Biochemist: The target is a Roadblock/LAMTOR2 domain-containing protein from unclassified Methanomassiliicoccales, possibly just one domain of it, and the binder is a 65-residue minibinder.

The target sequence is MQSSKSVENVLDEIIRTEFYNDPQIESVSVVSKSGLIITGDPSRLPSKPEMFSAMVSVIFSSAESTRTDAKKDKLEFIVGVYKTKKIFVHELSSSLMIALTAERDVVDEEIQKRIQKVVAKTKEELVWLR

The starting binder is MIRFYFKSIEAAKSFKKDLISNGASEKVVKLYDKKGDVYVDIYDTSESTSKAFRRALKALEKIFD

Backbone model:
């Protein structure tokens, strides 16, 4: 099968396919746990891209590093609820996360299900990504 | 408010314990286990004691509030 596309392009296609034309979704990006943006539209982020990715990375990594059984995944996802907006940060792999910003009135469970579809599709198309 | 969903209650308890041991108040850090979900809510981020973690949480509040 075709495999000439970069990881960034594959992820971008999966994200855009799921969230394209949803007016309640402000931005969607893939961020490394080290604080680098892998894909997404940096112009739609609510802050400077480097600052946004660093903040998200620190929050997720700090919560993930709790002292418990290291053999099991610990943190699944984060929802931040603010005055007019929400942020969702979900694990994508051992090194990557999905960060999504949306209007506050979105239904958390519906957003979570859509993000989980992106995670499943990513693992299906990028089998080596763990 | 920011909510952290965990895959196990043991992980959620460990996270809450770490926050409390670093100075967070039990009044602002709540653990829930209901409807198949296990999560920890932090209602006031000014009481998180890890400097990097607190700064990141406060930075999100400034951006979205």
């Amino acid at each position: 099968m075709q495999s000439s596309k970069s990881v960034e392009n594959v992820l971008d296609e999966i994200i855009r396919t799921e969230f394209y034309n949803d007016p309640q979704i402000e931005s969607v990006s893939v961020v490394s746990k080290s604080g680098l943006i892998i894909t997404g539209d940096p112009s739609r982020l609510p802050s400077k891209p480097e600052m946004f990715s660093a903040m998200v990375s620190v929050i997720f990594s700090s919560a993930e590093s709790t002292r418990t059984d290291a053999k099991k995944d610990k943190l699944e996802f984060i929802v931040g609820v603010y005055k007019t907006k929400k942020i969702f940060v979900h694990e994508l792999s051992s090194s990557l996360m999905i960060a999504l910003t949306a209007e506050r009135d979105v239904v958390d469970e519906e957003i979570q299900k859509r993000i989980q579809k992106v995670v499943a599709k990513t693992k299906e198309e990028l089998v080596w990504l763990r | 408010m920011i909510r952290f969903y965990f895959k196990s209650i043991e992980a959620a308890k460990s996270f809450k314990k770490d926050l409390i041991s670093n100075g967070a108040s039990e009044k602002v850090v709540k653990l829930y286990d209901k409807k198949g979900d296990v999560y920890v809510d932090i209602y006031d981020t000014s009481e998180s004691t890890s400097k990097a973690f607190r700064r990141a949480l406060k930075a999100l509040e400034k951006i979205f509030d």

What does the site look like?

Structural biologist: It includes a target helix bearing M55, I59, A63 and T66, a strand running from E76 to V81, and the loop between them. The binder pairs its first strand with that target strand and brings both helices alongside. Every structure and binding outcome we discuss is computed, not measured.

Biochemist: The first variant combines I2L and F6L in the binder's first strand, where I2 touches target I78 and G80, and F6 touches L75. Is it predicted to bind more weakly?

Structural biologist: Yes, much more weakly. L6 still reaches target L75, but L2 only grazes its neighbours. Side-chain shape probably matters, though either substitution could be responsible. The starting design remains the parent, the best so far, on which each variant is built.

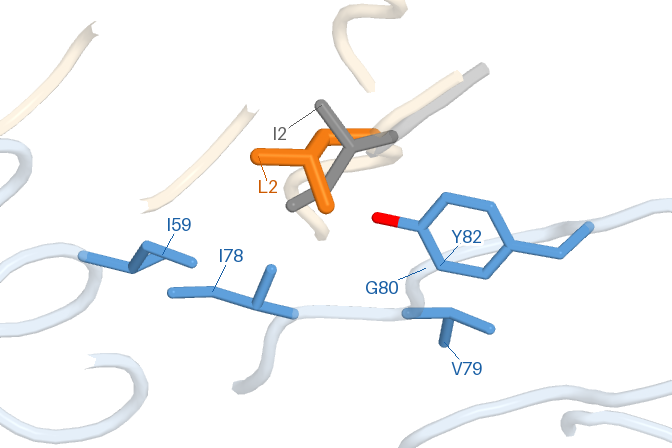
I2L near target I59, I78, V79 and G80, with the old side chain gray, the new one orange and target residues blue. Throughout, dashed lines are the polar contacts of just the one model drawn; the text goes by what most predictions agree on, which may be fewer bonds.

Biochemist: F15, in the binder's first helix, rests against target A63 and T66. Do the predictions favour F15H or disfavour it?

Structural biologist: They strongly disfavour it. Histidine keeps A63 but loses T66, and the salt bridge from binder D18 to target R67 disappears. A smaller, more polar ring probably covers this patch poorly.

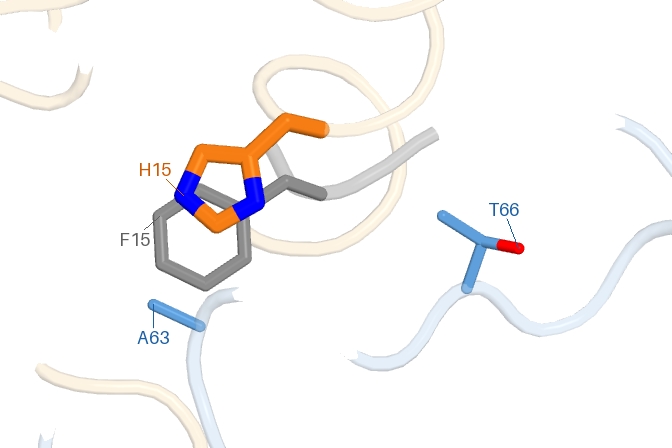
F15H beside target A63 and T66.

Biochemist: L60, in the binder's second helix, contacts target M55, I59 and I87. What affinity change is expected for L60R?

Structural biologist: A large decrease, with no reliable placement of the binder. Burying a long, charged side chain among those hydrophobic residues is probably too costly.

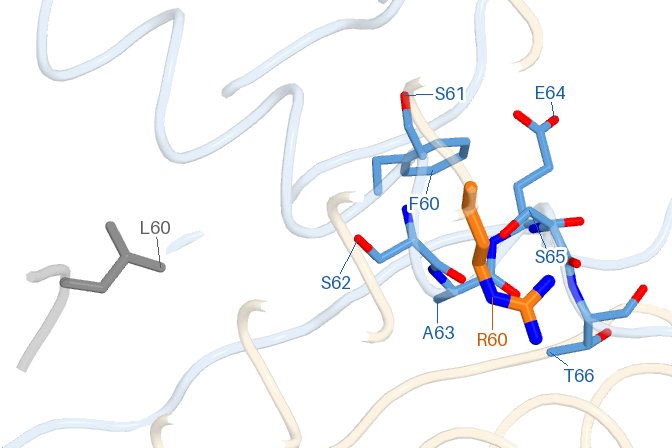
L60R, overlaid on the parent's pose, near target residues F60 to T66.

Biochemist: Does F6H alone, at the contact with target L75, weaken predicted binding?

Structural biologist: Yes, greatly. Histidine still touches L75, so contacts at this position don't explain the drop. Its polarity may suit a leucine neighbour less well.

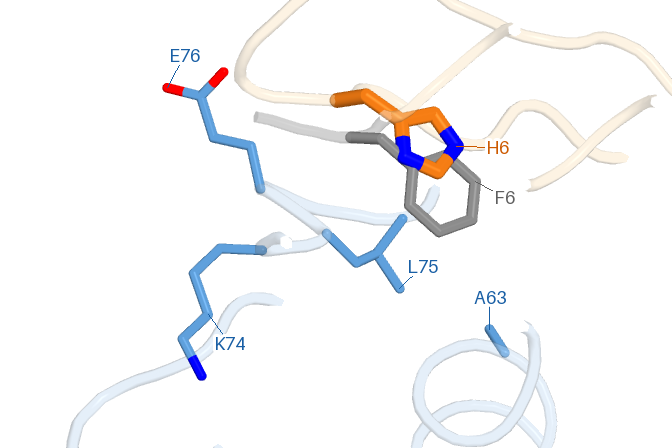
F6H among target A63, K74, L75 and E76.

Biochemist: Binder loop residue K7 forms a salt bridge with target D73, touches E76 and bonds backbone to backbone with K74. Does K7V help or hinder in the model?

Structural biologist: Neither, it seems, so the parent stays. Valine keeps the backbone bond and leans on K74 while losing D73 and E76. The salt bridge appears dispensable.

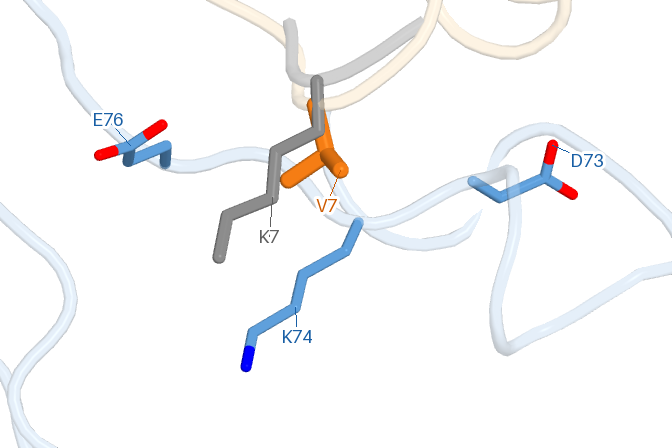
K7V with target D73, K74 and E76.

Biochemist: Back to binder F15, over target A63 and T66. What is the expected affinity change for F15Q?

Structural biologist: A large decrease. Glutamine only brushes A63 and loses T66. Together with histidine, this suggests the patch needs a broad, nonpolar surface.

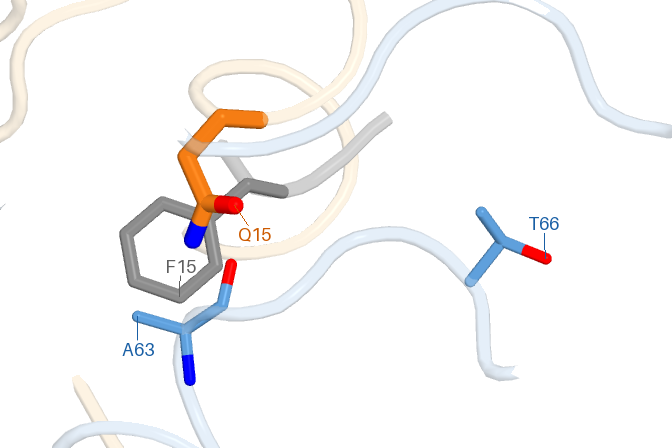
F15Q near target A63 and T66.

Biochemist: Next come F6T and A56V together. Binder F6 meets target L75, while A56, in the second helix, meets M55, V58 and I59. Is the modelled binding weaker?

Structural biologist: Yes, far weaker, and no dependable pose emerges. Threonine may underfill one spot while valine crowds the other, but this variant can't separate them.

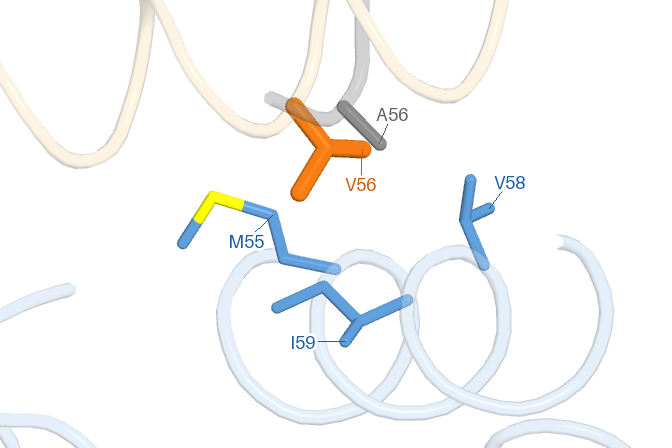
A56V beside target M55, V58 and I59.

Biochemist: In the binder's strand, R3 makes a backbone bond to target V79. Y5 makes them to E76 and F77, and its ring lies on F77 and V79. Is R3A with Y5K predicted to favour binding?

Structural biologist: It strongly disfavours it, leaving the pose uncertain. Backbone bonds require no particular side chain, so the problem may be poorer cover for target F77 and V79. Neither substitution can be singled out.

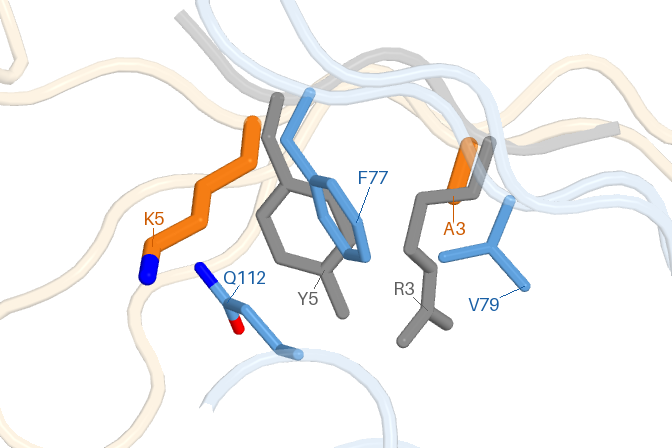
R3A and Y5K near target F77, V79 and Q112.

Biochemist: F53, in the binder's second helix, sits against target I59 and S62. How is affinity expected to change with F53W?

Structural biologist: It falls sharply. Tryptophan keeps both contacts, but binder F4 loses target I59 and the D18 salt bridge goes. The larger ring may disturb the surrounding fit.

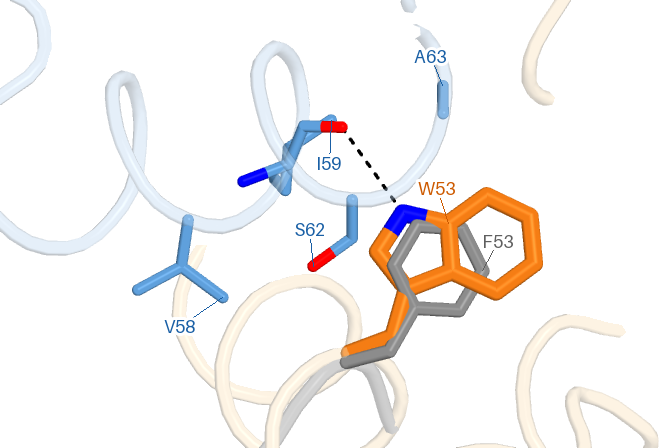
F53W against target V58, I59, S62 and A63.

Biochemist: Now Y5G, where the binder's tyrosine covers target F77 and V79 and its backbone pairs with E76 and F77. Does that make a weaker binder in the predictions?

Structural biologist: No, a stronger one, and it becomes the parent. Glycine keeps the backbone bonds. Binder R3 now lies across F77 and V79 and forms a salt bridge with target D108, although I2 and F4 lose some contacts. Removing the ring apparently makes room for arginine, whose long stem can cover hydrophobic surface while its tip reaches an acid.

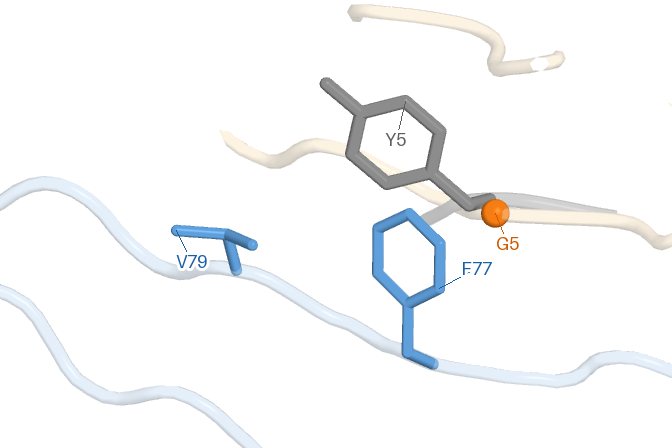
Y5G beside target F77 and V79.

Biochemist: In this parent, G5 pairs with target E76 and F77, and D18, in the first helix, hydrogen-bonds to T68. Do the predictions favour G5A with D18S?

Structural biologist: They disfavour it. Alanine touches target F77, while binder R3 loses F77, V79 and D108. Serine meets T66 instead of bonding to T68. Even a methyl group may displace the arginine, but the lost hydrogen bonds could also matter.

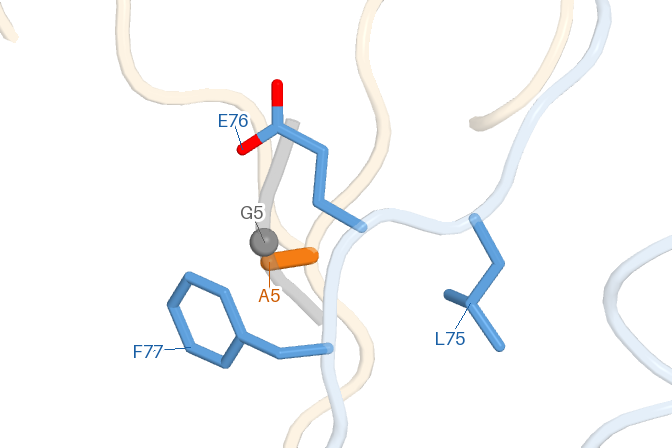
G5A near target L75, E76 and F77.

Biochemist: Binder strand residue F4 touches target A63, L75 and I78, and A56 touches M55, V58 and I59. What affinity change is expected for F4I with A56L?

Structural biologist: A decrease. Isoleucine no longer reaches A63, and leucine contacts I59 and A63 instead of M55 and V58. Redistributing the bulk probably spoils the fit, though I can't apportion the effect.

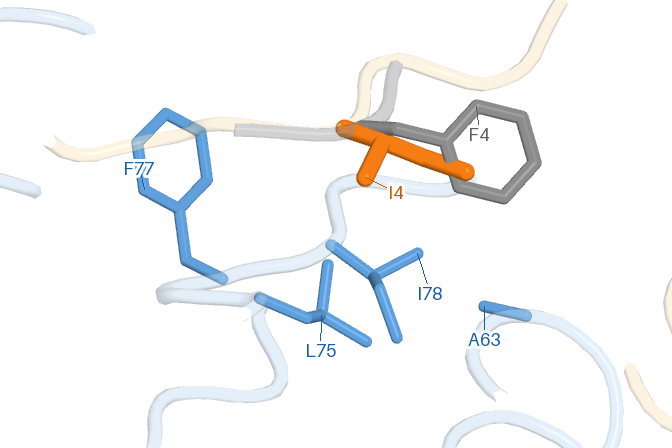
F4I among target A63, L75, F77 and I78.

Biochemist: K34, in the binder's second strand, only just reaches target E109. Does K34R weaken computed binding?

Structural biologist: Yes, it does. Arginine gains a salt bridge with E109, but binder F6, K7 and E10 lose contacts with the target's K72 to K74 loop. A peripheral charge pair may not repay that loss.

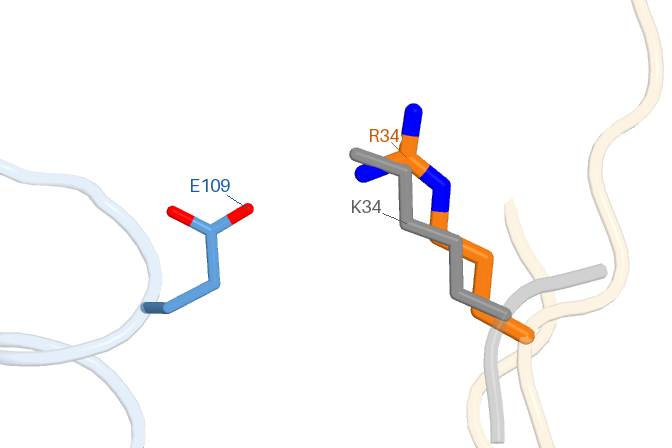
K34R with target E109.

Biochemist: What about A56V alone, facing target M55, V58 and I59? Is it favoured or disfavoured in the model?

Structural biologist: Disfavoured. Valine keeps all three neighbours, but binder L60 loses target F52 and binder I63 exchanges M51 for M55. Extra bulk probably nudges the helix from its seat.

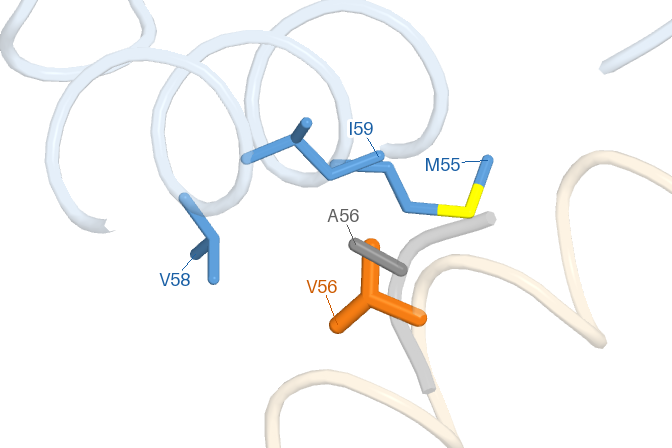
A56V against target M55, V58 and I59.

Biochemist: Late in the binder's second helix, E61 touches target Y82, and F64 touches Y82, K85, I87 and T101. What is expected of affinity with E61D and F64L?

Structural biologist: A decrease. Aspartate keeps Y82, and leucine gives up only I87, which binder L60 picks up. Farther off, binder D18 loses a hydrogen bond to target T68. These contacts don't reveal which substitution is responsible.

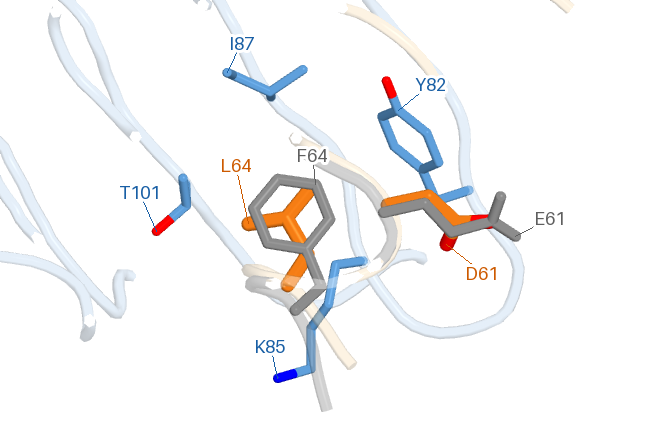
E61D and F64L near target Y82, K85, I87 and T101.

Biochemist: Is binding predicted to weaken with F4K, where the binder's ring sits among target A63, L75 and I78?

Structural biologist: Yes, drastically, and the binder has no trustworthy pose. This hydrophobic hollow probably offers nothing to offset a buried charge.

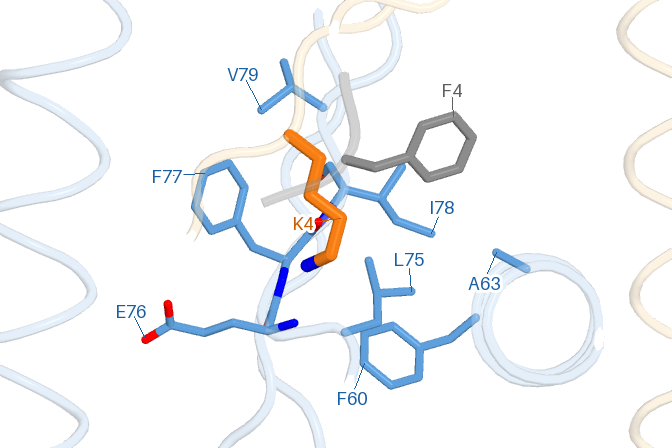
F4K, overlaid on the parent's pose, near target F60, A63, L75 and I78.

Biochemist: A11, in the binder's first helix, touches target D73, and loop residue S50 skims S62. Do A11Y and S50R favour modelled binding?

Structural biologist: They disfavour it. Tyrosine meets target K74, and the new arginine finds no lasting partner. The pose shifts, breaking binder R3's salt bridge to D108. Added bulk at either position could be the cause.

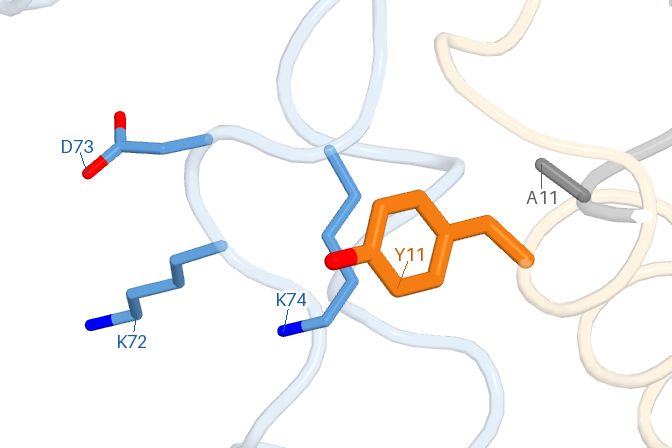
A11Y beside target K72, D73 and K74.

Biochemist: L19, also in the binder's first helix, lightly brushes target T66. What affinity change is expected for L19Y?

Structural biologist: A decrease. Tyrosine makes no consistent target contact, and binder R3 loses target V79 and D108. The effect looks indirect, and the contacts don't show how it arises.

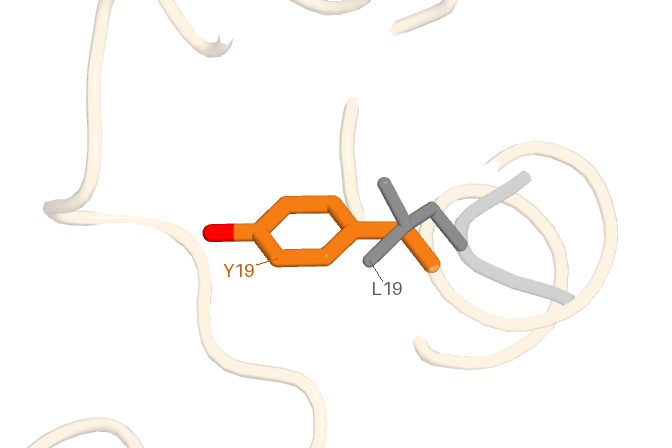
L19Y, with the parent overlaid on the new pose and no target residue near enough to draw.

Biochemist: Now I2V with F64L. Binder I2 just grazes target I78, V79 and G80, while F64 contacts Y82, K85, I87 and T101. Is this predicted to be a weaker binder?

Structural biologist: No, a stronger one, so both are kept. Valine stays in light contact with I78 and V79. L64 gives up I87, while binder L60 gains target V56 and I87, and binder L57 trades I59 for Y82. Smaller side chains may let the helix settle better. F64L fared worse alongside E61D, however, and neither substitution here is tested alone.

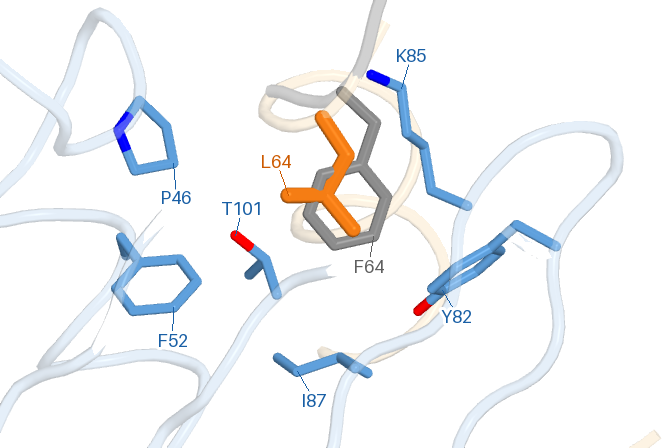
F64L among target P46, F52, Y82, K85, I87 and T101.

Biochemist: Which design is best overall?

Structural biologist: That last one, carrying I2V, Y5G and F64L. It is predicted to bind far better than the starting design, and its interface is modelled with confidence.

Its sequence is MVRFGFKSIEAAKSFKKDLISNGASEKVVKLYDKKGDVYVDIYDTSESTSKAFRRALKALEKILD

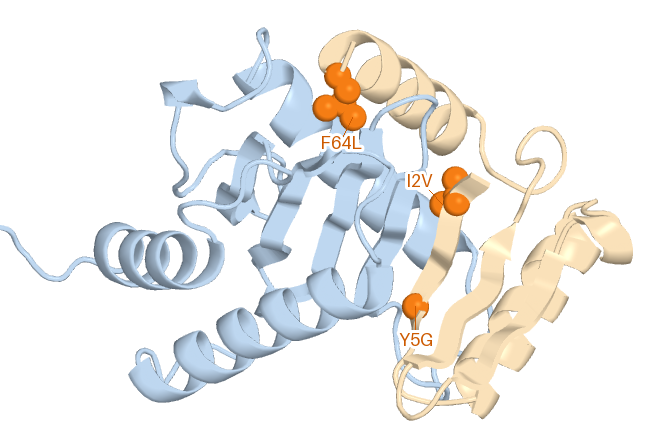
The final complex, with the target pale blue, the binder pale orange and the substituted side chains as orange spheres.

Biochemist: So what does this target want from a binder?

Structural biologist: The predictions favour a strand paired with target E76 to V81, with glycine at binder position 5 so that R3 can cover target F77 and V79 and reach D108. They favour phenylalanine at binder positions 4, 6, 15 and 53, against the surface formed by target I59, A63, T66, L75 and I78. The second helix does best with a small alanine at 56 and a hydrophobic leucine at 60. Valine at 2 and leucine at 64 are supported only as a pair, and position 7 tolerates either lysine or valine.

They argue against charges at binder positions 4 and 60, polar replacements at 6 and 15, and extra bulk at 19, 53 and 56. An added salt bridge at the rim, as at position 34, need not improve predicted binding when contacts elsewhere give way.